# Tuning an antibody against a tail assembly chaperone

The target is a tail assembly chaperone, or possibly one domain of it. The site is a largely helical surface with adjoining loops, mixing hydrophobic and charged side chains. Every structure and binding outcome here is computed, and none has been measured.

Target sequence: MADKITPTLTLAGLNKLDGAAEATPFMFGLANKVIKFPDPLGLSPEEGEALLVDLTGGKKATEIIRRWLSAEDAEIVVKRLTLRQLVLLIKAASQHYEASLGNAGEGHASTTA

Starting antibody Fv: VH: QVQLVQSGAEVKKPGSSVKVSCKASGGSFSFGLISWVRQAPGQGLEWMGSIVPILGKTNYAQKFQGRVTITADESTSTAYMELSSLRSEDTAVYYCARYLYASNDHWGQGTLVTVSS VL: DIQMTQSPSSVSASVGDRVTITCRASQGDGFSINWYQQKPGKAPKLLIYAADFLQSGVPSRFSGSGSGTDFTLTISSLQPEDFATYYCQQYENKWTFGQGTKVEIK

Predicted structure:
Amino acid sequence: MADKITPTLTLAGLNKLDGAAEATPFMFGLANKVIKFPDPLGLSPEEGEALLVDLTGGKKATEIIRRWLSAEDAEIVVKRLTLRQLVLLIKAASQHYEASLGNAGEGHASTTA
Amino acid sequence: QVQLVQSGAEVKKPGSSVKVSCKASGGSFSFGLISWVRQAPGQGLEWMGSIVPILGKTNYAQKFQGRVTITADESTSTAYMELSSLRSEDTAVYYCARYLYASNDHWGQGTLVTVSS
Amino acid sequence: DIQMTQSPSSVSASVGDRVTITCRASQGDGFSINWYQQKPGKAPKLLIYAADFLQSGVPSRFSGSGSGTDFTLTISSLQPEDFATYYCQQYENKWTFGQGTKVEIK
């Protein structure tokens, strides 16, 4: 008589679901460097939620960039871009991830078929 | 390309409630902000409140606190605004609008709610 | 909450005129300001975002300016299709609209 409990979902199973829903990363080329904007849903819960709040509120462009990017990449972007360019960059990155979630959330029958 | 389609016009009696829907397509429903704005005949735009669906985070205008409830159903990509204890001055066109950083160009077509005895 | 005071409440102007509409915010960061155009029976249309960024597809005769608490929308040469009501909006946390400015043909 077995007294083991089989979990309803394992971390391995969760990683499979996560991988199936994963967005392509937004990549920005600047000088000789490719700067990755992480998927907001791929961040830690605290950082991801904070970023989503920033993107839906009236936060300054520099504050959003410093939250979204690594400290090194944020400094490069803030030093090299004008405010106009920075606003347009954040808009583009946000729209990229918005579009990715829309496709995943519409019940897409994305299989090997 | 988010598109917002709202439910049809409604005629309501004073003291009742109305629930207006806003269905999103062509983009993520959960990512960003859905806001509700009304406009009484001949009047300006009046913000009522908002929701960030992926967070379940709501924010309400003080004027409507206690009378308005904003919800989202991610399975149907639909946001809802329910206004209770209706009065004649609640007669207005009710709009939903989508906001994501520097992108406020997605508005629903509006829903006329008429409150009359 | 931030209050938006918009003026004038109406403008009577001719085609080709320069039209200026102003908004004052009771407080704020000097950045989170939108301008909308609305025609009867239609939803508002975004013209200017983040105080002075022109929305895609909006004619260049529209421009925004301002900082701190004082903002302006300018139509450099009024066209027949520009007769509408214009609203400023602040969107830091909660949304607040100005009361509107109706631009009418003289």

HC and LC mark the antibody's heavy- and light-chain residues, numbered sequentially along each chain. Residues without either label belong to the target. Each variant is made from, and compared with, the current lead, meaning the best design so far.

## Isoleucine in place of LC Tyr91

Q: LC Tyr91, in CDR-L3, rests against Gly58. What does a smaller, branched side chain do?

A: The swap is expected to enhance affinity and is carried forward. LC Ile91 only grazes Gly57 and Gly58, so contacts do not explain the gain.

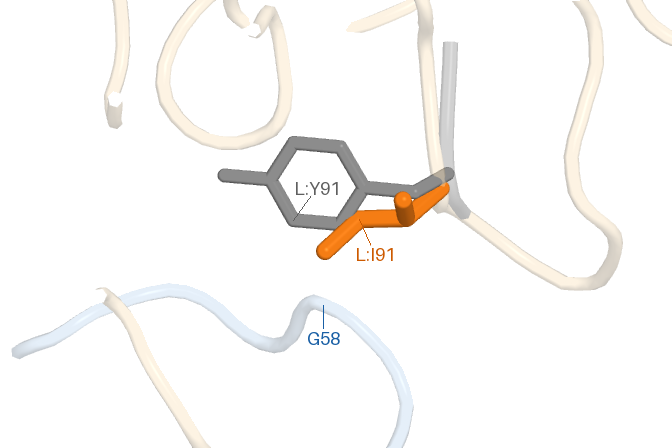
Isoleucine in place of LC Tyr91 near Gly58, with the old side chain gray, the new one orange and the target blue. Only one of the repeated predictions is pictured each time, with dashes for its possible hydrogen bonds; a bond that most other predictions lack is treated as absent in the text.

## Asparagine in place of HC Leu100, serine in place of LC Ile91

Q: HC Leu100, in CDR-H3, lies against Ser94 and Glu98, while LC Ile91 skims Gly57 and Gly58. How do polar replacements fare?

A: This is a poorer predicted binder, and the lead stays. HC Asn100 hydrogen-bonds to Glu98 but gives up leucine's packing, and HC Tyr101 leaves Val87. LC Ser91 still skims the glycines. Lost hydrophobic bulk at either position may be responsible.

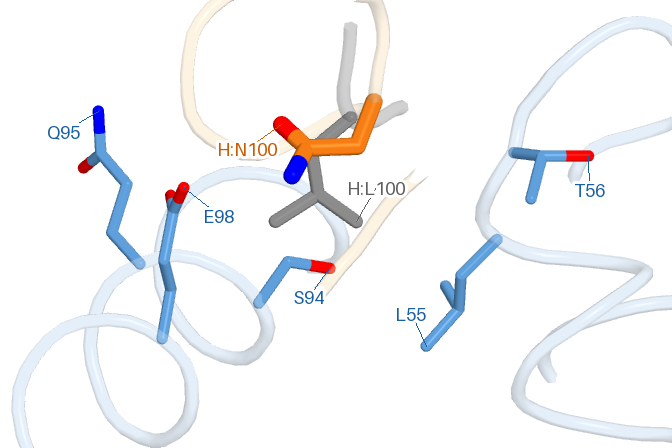
Asparagine in place of HC Leu100, with Ser94, Gln95 and Glu98.

## Tyrosine in place of HC Phe31, arginine of HC Ser103, serine of LC Asp29, phenylalanine of LC Tyr49

Q: HC Phe31, in CDR-H1, contacts Pro40, Leu52, Tyr97, Glu98 and Leu101, and LC Asp29 meets Lys60. HC Ser103 and the framework's LC Tyr49 brush Lys91. What follows?

A: The swaps are expected to reduce affinity sharply and are dropped. HC Tyr31 hydrogen-bonds to Asp39, HC Arg103 forms a salt bridge with Glu98, and LC Phe49 remains marginal. LC Ser29 loses Lys60, which may matter, but the contacts hardly explain so large a fall.

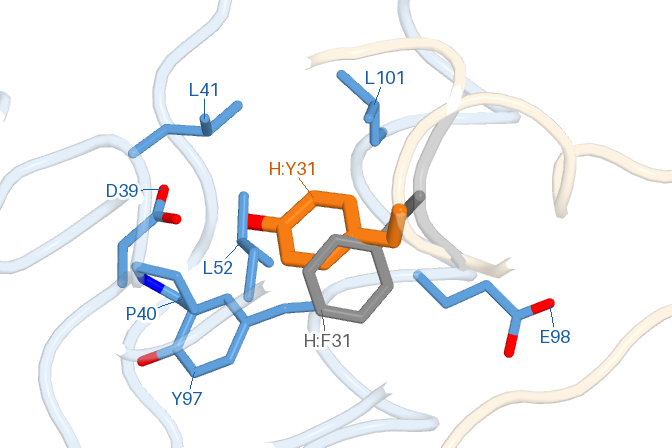
Tyrosine in place of HC Phe31, with Asp39, Pro40, Leu52 and Tyr97.

## Isoleucine in place of HC Phe31, tyrosine in place of LC Phe31

Q: HC Phe31 occupies the patch around Leu52 and Tyr97, whereas LC Phe31, in CDR-L1, just reaches Leu83. What happens when both change?

A: A better predicted binder results and becomes the current lead. HC Ile31 keeps Leu52, Tyr97 and Glu98, HC Ser30 gains a hydrogen bond to the Glu98 backbone, and LC Tyr31 settles against Lys60 and Leu83. Either swap could be helping.

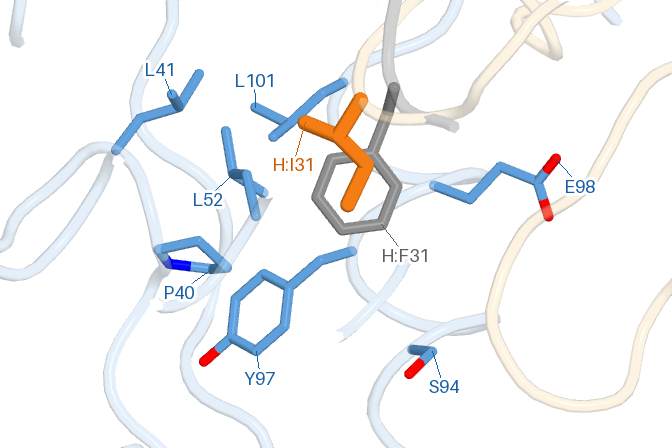
Isoleucine in place of HC Phe31, with Leu52, Tyr97 and Glu98.

## Arginine in place of HC Ser30, asparagine in place of LC Gly30

Q: HC Ser30 bonds to the Glu98 backbone, and LC Gly30 has no lasting contact. Do longer side chains matter?

A: Predicted affinity is about unchanged, so the lead stands. HC Arg30 bonds to the Leu101 backbone instead, and LC Asn30 finds no partner. Small gains and losses elsewhere may cancel.

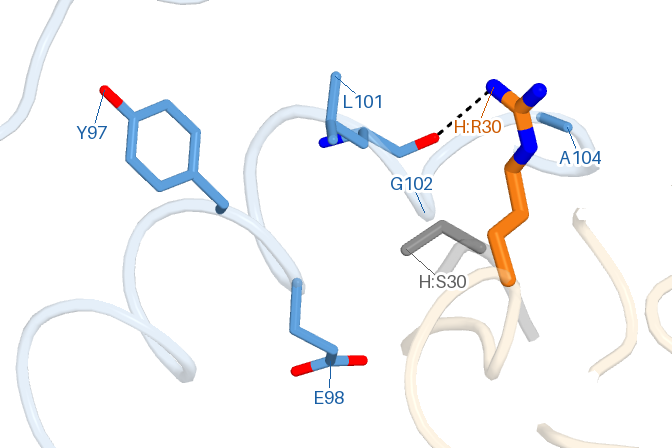
Arginine in place of HC Ser30, with Glu98 and Leu101.

## Leucine in place of HC Gly26, isoleucine of HC Leu55, proline of HC Arg98, phenylalanine of HC Tyr99

Q: HC Gly26 grazes Glu106, and HC Leu55, in CDR-H2, contacts Glu49 and Leu52. In CDR-H3, HC Arg98 pairs with Glu98 and HC Tyr99 covers Thr56. How does this combination do?

A: It is a much poorer predicted binder and is set aside. HC Phe99 keeps Thr56, but HC Ile55 loses Leu52, and HC Leu26 and HC Pro98 make no stable contact. Proline removes the salt bridge and may distort the loop, making it a plausible but unisolated cause.

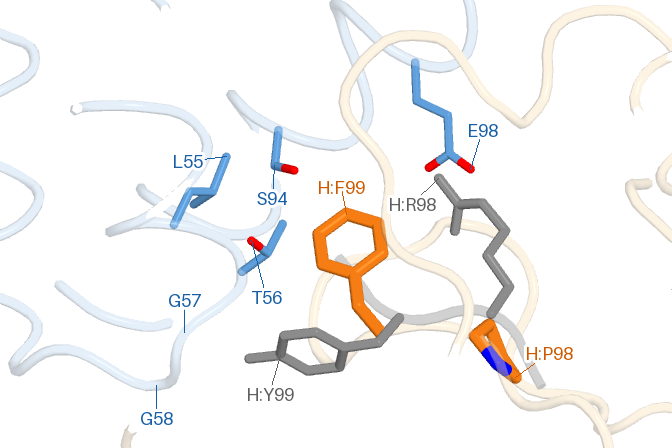
Phenylalanine in place of HC Tyr99 and proline in place of HC Arg98, with Thr56 and Glu98.

## Valine in place of HC Tyr101, glutamine in place of HC Ala102

Q: HC Tyr101 nestles among Leu55, Ile64, Val87 and Ile90, bonding backbone to backbone with Leu55. HC Ala102 sits against Lys91 and bonds to it through its own backbone. What does shifting the bulk do?

A: Expect this pair to reduce affinity greatly; the lead holds. Those bonds survive, but HC Val101 no longer reaches Val87, which HC Gln102 now touches. Valine probably underfills the hydrophobic hollow, though glutamine may share the blame.

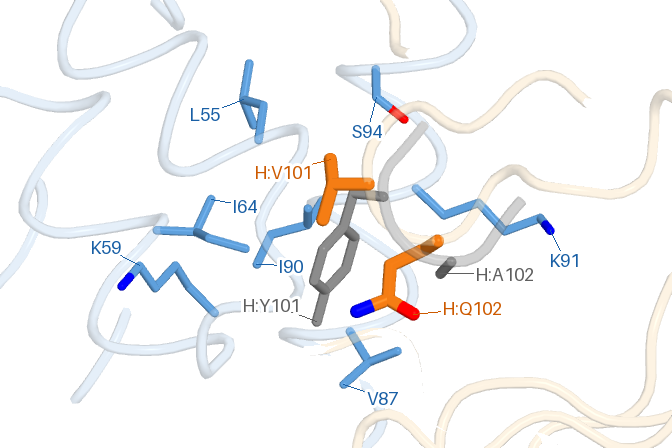
Valine in place of HC Tyr101 and glutamine in place of HC Ala102, with Leu55, Ile64, Val87, Ile90 and Lys91.

## Phenylalanine in place of HC Ser30, histidine of HC Leu33, glutamine of HC Ala102, isoleucine of LC Tyr31

Q: HC Ser30 bonds to Glu98, HC Leu33 touches Thr56, HC Ala102 meets Lys91, and LC Tyr31 spans Lys60 and Leu83. What is the combined effect?

A: The variant is a poorer predicted binder and is not kept. HC His33 retains Thr56, but HC Phe30 disengages, HC Gln102 keeps only its backbone bond, and LC Ile31 merely brushes Lys60. The cost may be spread across these losses.

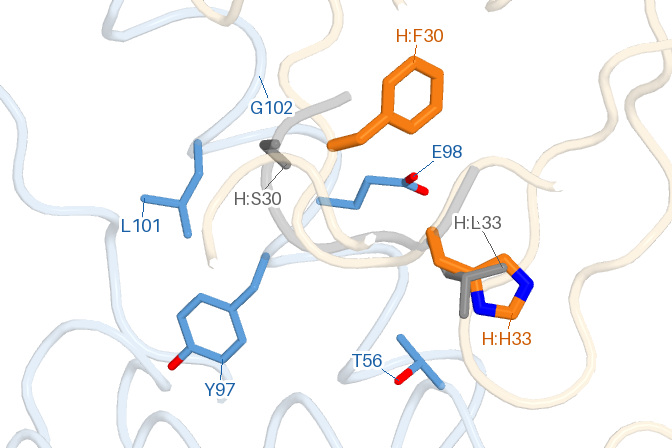
Phenylalanine in place of HC Ser30 and histidine in place of HC Leu33, with Thr56 and Glu98.

## Alanine in place of LC Ile91

Q: In the current lead, LC Ile91 leans on Gly58. How does a lone methyl group compare?

A: This single swap is expected to reduce affinity steeply and is rejected. LC Ala91 scarcely reaches the glycines, HC Ser30 loses Glu98, and HC Ala102 loses Lys91. Since isoleucine also beats tyrosine, a medium-sized side chain may best support the surrounding loops.

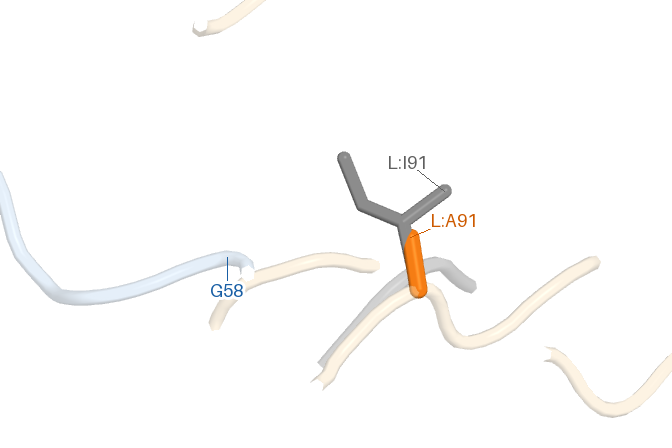
Alanine in place of LC Ile91, near Gly58.

## Glycine in place of LC Tyr31

Q: LC Tyr31 lies against Lys60 and Leu83. What does removing its side chain do?

A: It yields a poorer predicted binder, so tyrosine stays. Both contacts vanish, as does the HC Ser30 bond to Glu98. The ring probably supplies useful reach, which fits the weak contact isoleucine makes here.

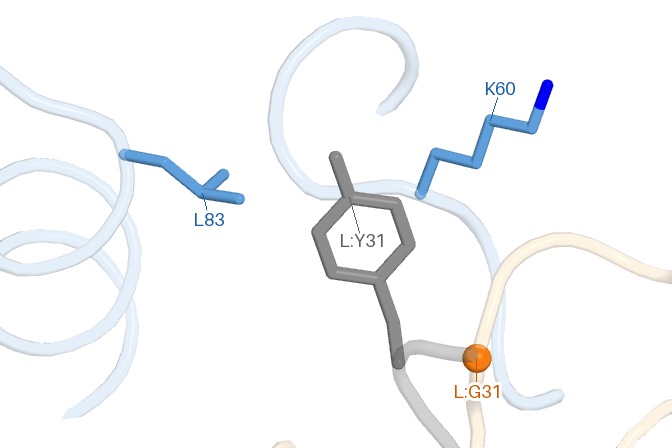
Glycine in place of LC Tyr31, with Lys60 and Leu83.

## Histidine in place of HC Leu55, tyrosine in place of LC Asn93

Q: HC Leu55 contacts Glu49 and Leu52, and LC Asn93, in CDR-L3, bonds backbone to backbone with Gly57. How do rings fare here?

A: They are expected to reduce affinity by a wide margin and are discarded. HC His55 trades Leu52 for Val53, and LC Tyr93 loses the backbone bond. Either change could unsettle the fit.

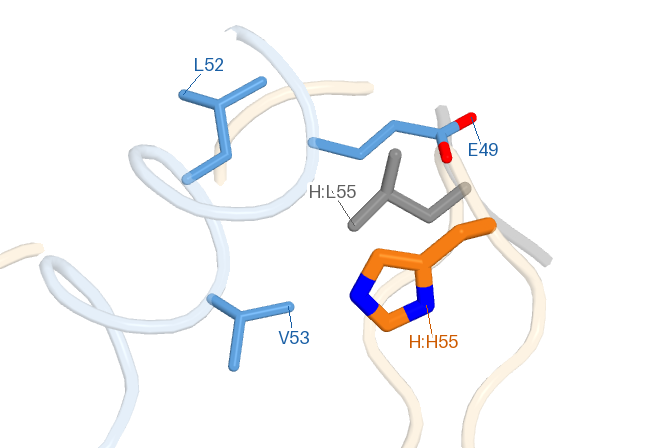
Histidine in place of HC Leu55, with Glu49, Leu52 and Val53.

## Arginine in place of HC Ser30, valine in place of HC Ile54

Q: HC Ser30 bonds to the Glu98 backbone, and HC Ile54, in CDR-H2, touches Leu41. What comes of lengthening one and trimming the other?

A: The pair is expected to enhance affinity, giving a new lead. HC Arg30 forms a salt bridge with Asp39 and bonds to the Ala21 and Tyr97 backbones, while the backbone from HC Arg30 to HC Gly32 bonds to Glu98. HC Val54 keeps Leu41. Arginine brought no gain alongside LC Asn30, so valine may make room for it, though neither is tested alone.

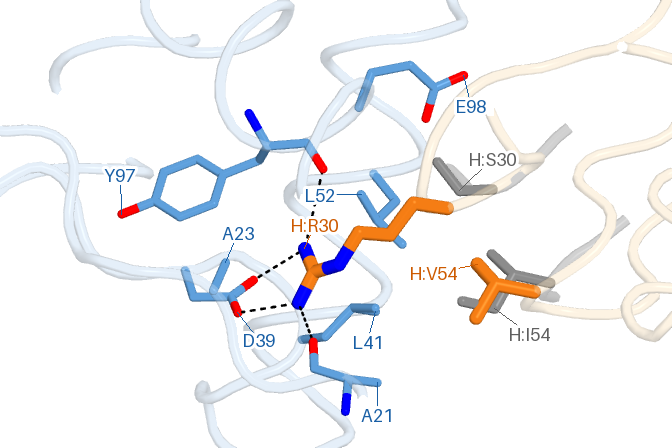
Arginine in place of HC Ser30 and valine in place of HC Ile54, with Ala21, Asp39, Leu41, Tyr97 and Glu98.

## Asparagine in place of HC Gly27, threonine in place of LC Ala51

Q: Neither HC Gly27, in CDR-H1, nor LC Ala51, in CDR-L2, holds the target. Does changing them matter?

A: Predicted binding stays roughly level, and the lead is unchanged. HC Asn27 bonds to the Ala99 backbone and touches Leu101, while LC Thr51 stays clear. These peripheral contacts seem to add little.

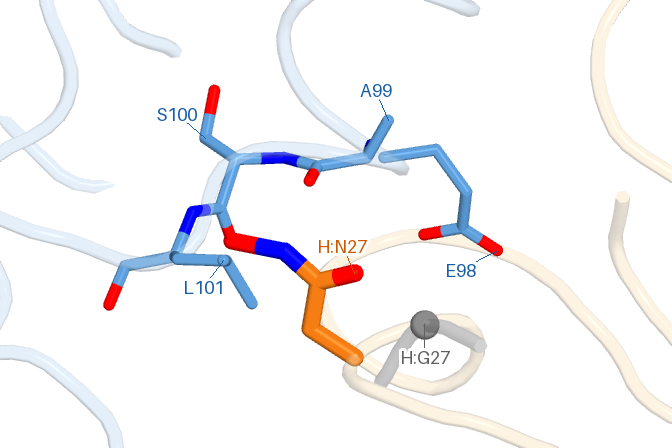
Asparagine in place of HC Gly27, with Ala99 and Leu101.

## Asparagine in place of HC Gly27, isoleucine of HC Val52, threonine of LC Ala51, isoleucine of LC Phe53

Q: The previous swaps return, joined by changes to HC Val52, which touches Thr56, and LC Phe53, which covers Arg84 and Val87. What results?

A: This is a better predicted binder, and the whole set is carried forward. HC Ile52 moves onto Val53, and LC Ile53 adds Leu88. HC Asn27 makes only glancing contact and LC Thr51 none. As that pair was neutral by itself, one or both isoleucines probably help through hydrophobic fit.

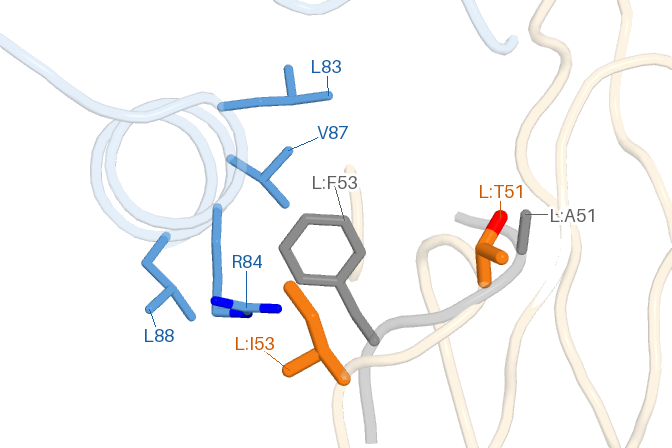
Isoleucine in place of LC Phe53 and threonine in place of LC Ala51, with Arg84, Val87 and Leu88.

## Methionine in place of HC Leu33

Q: HC Leu33 rests on Thr56. What does a more flexible side chain do?

A: It makes little difference to predicted affinity, and leucine stays. HC Met33 keeps the same contact, suggesting that either hydrophobic residue serves.

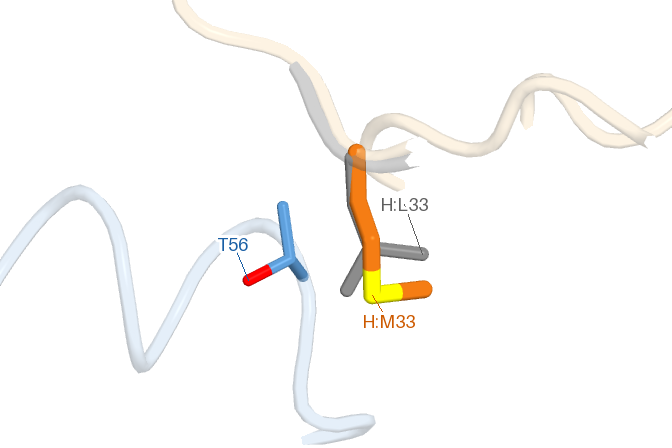
Methionine in place of HC Leu33, beside Thr56.

## Glycine in place of HC Asn27, leucine in place of HC Ala102

Q: HC Asn27 brushes Ala99 and Leu101, and HC Ala102 holds Lys91. How does this exchange go?

A: It is expected to reduce affinity and is not adopted. HC Gly27 has no contact, HC Leu102 trades Lys91 for Val87, and HC Arg30 loses its salt bridge. Glutamine at HC 102 also appears only in losing variants, hinting that space is tight, though no variant isolates this.

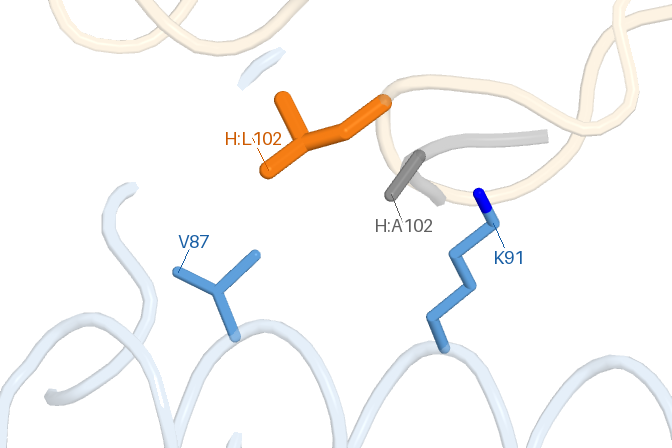
Leucine in place of HC Ala102, with Val87 and Lys91.

## Tyrosine in place of HC Ser28, phenylalanine of HC Arg30, serine of HC Gly32, tryptophan of HC Tyr99

Q: HC Ser28 is free of the target, HC Arg30 engages Asp39, Tyr97 and Glu98, HC Gly32 bonds to Glu98, and HC Tyr99 covers Thr56. What is the effect?

A: A far poorer predicted binder emerges, leaving the lead in place. HC Tyr28 reaches Glu98 and Ala99, but HC Phe30 keeps only Leu41, and HC Ser32 and HC Trp99 make faint contact. Dismantling the polar network around CDR-H1 probably contributes.

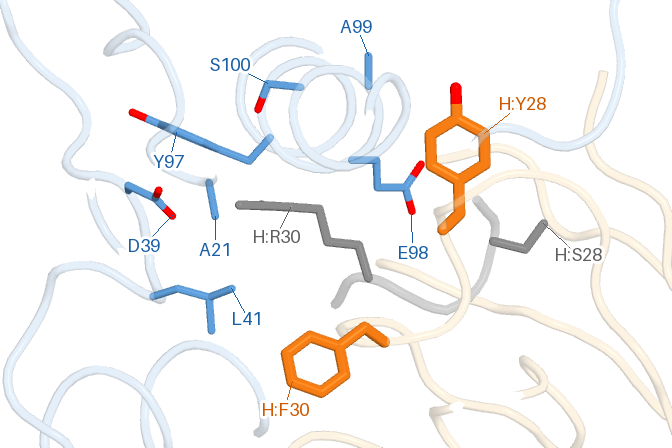
Phenylalanine in place of HC Arg30 and tyrosine in place of HC Ser28, with Asp39, Leu41, Glu98 and Ala99.

## Proline in place of HC Ile52, phenylalanine in place of LC Ile53

Q: HC Ile52 touches Val53, and LC Ile53 contacts Arg84, Val87 and Leu88. How do these replacements compare?

A: They are expected to reduce affinity substantially and are dropped. LC Phe53 keeps the same partners, whereas HC Pro52 and nearby HC Lys57 both lose Val53. Proline disturbing CDR-H2 is the likelier cause.

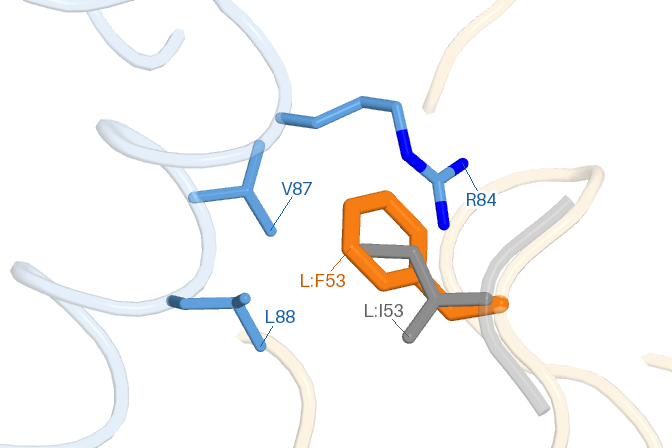
Phenylalanine in place of LC Ile53, with Arg84, Val87 and Leu88.

## The overall best design

The best design is the lead that introduced HC Ile52 and LC Ile53. It is a far better predicted binder than the start, with a confidently modelled interface. It also carries HC Asn27, HC Arg30, HC Ile31, HC Val54, LC Tyr31, LC Thr51 and LC Ile91.

Final sequence: VH: QVQLVQSGAEVKKPGSSVKVSCKASGNSFRIGLISWVRQAPGQGLEWMGSIIPVLGKTNYAQKFQGRVTITADESTSTAYMELSSLRSEDTAVYYCARYLYASNDHWGQGTLVTVSS VL: DIQMTQSPSSVSASVGDRVTITCRASQGDGYSINWYQQKPGKAPKLLIYATDILQSGVPSRFSGSGSGTDFTLTISSLQPEDFATYYCQQIENKWTFGQGTKVEIK

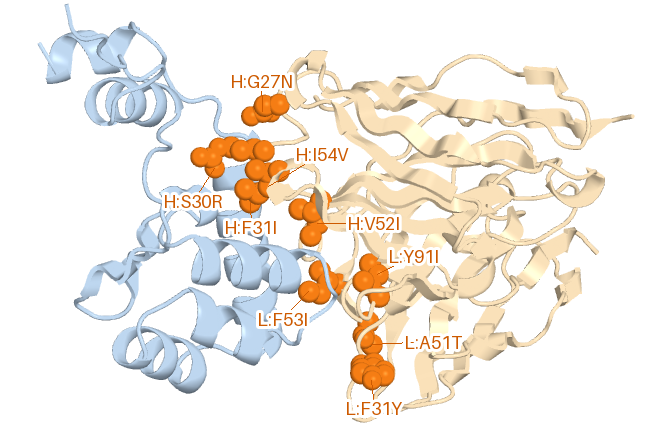
The final complex, target pale blue and binder pale orange, with side chains that differ from the start as orange spheres.

## What this target wants

The predictions favor a central CDR-H3 with a large aromatic, HC Tyr101, among Leu55, Ile64, Val87 and Ile90, flanked by hydrophobic HC Leu100 and small HC Ala102. Glu98 is a polar hub, taking a salt bridge from HC Arg98 and hydrogen bonds from the CDR-H1 backbone. Long, positive HC Arg30 is favored when it can reach Asp39.

Around these, the predictions favor aliphatic side chains: HC Ile31 and HC Leu55 at Leu52, HC Ile52 at Val53, LC Ile53 at Val87 and Leu88, and LC Ile91 beside the glycine loop. Tyrosine suits LC 31, and either leucine or methionine suits HC 33.

The clearest things to avoid, each shown by a single swap, are alanine at LC 91 and glycine at LC 31. Combined swaps also argue against proline at HC 52 or HC 98, phenylalanine at HC 30, a small residue at HC 101 and bulk at HC 102.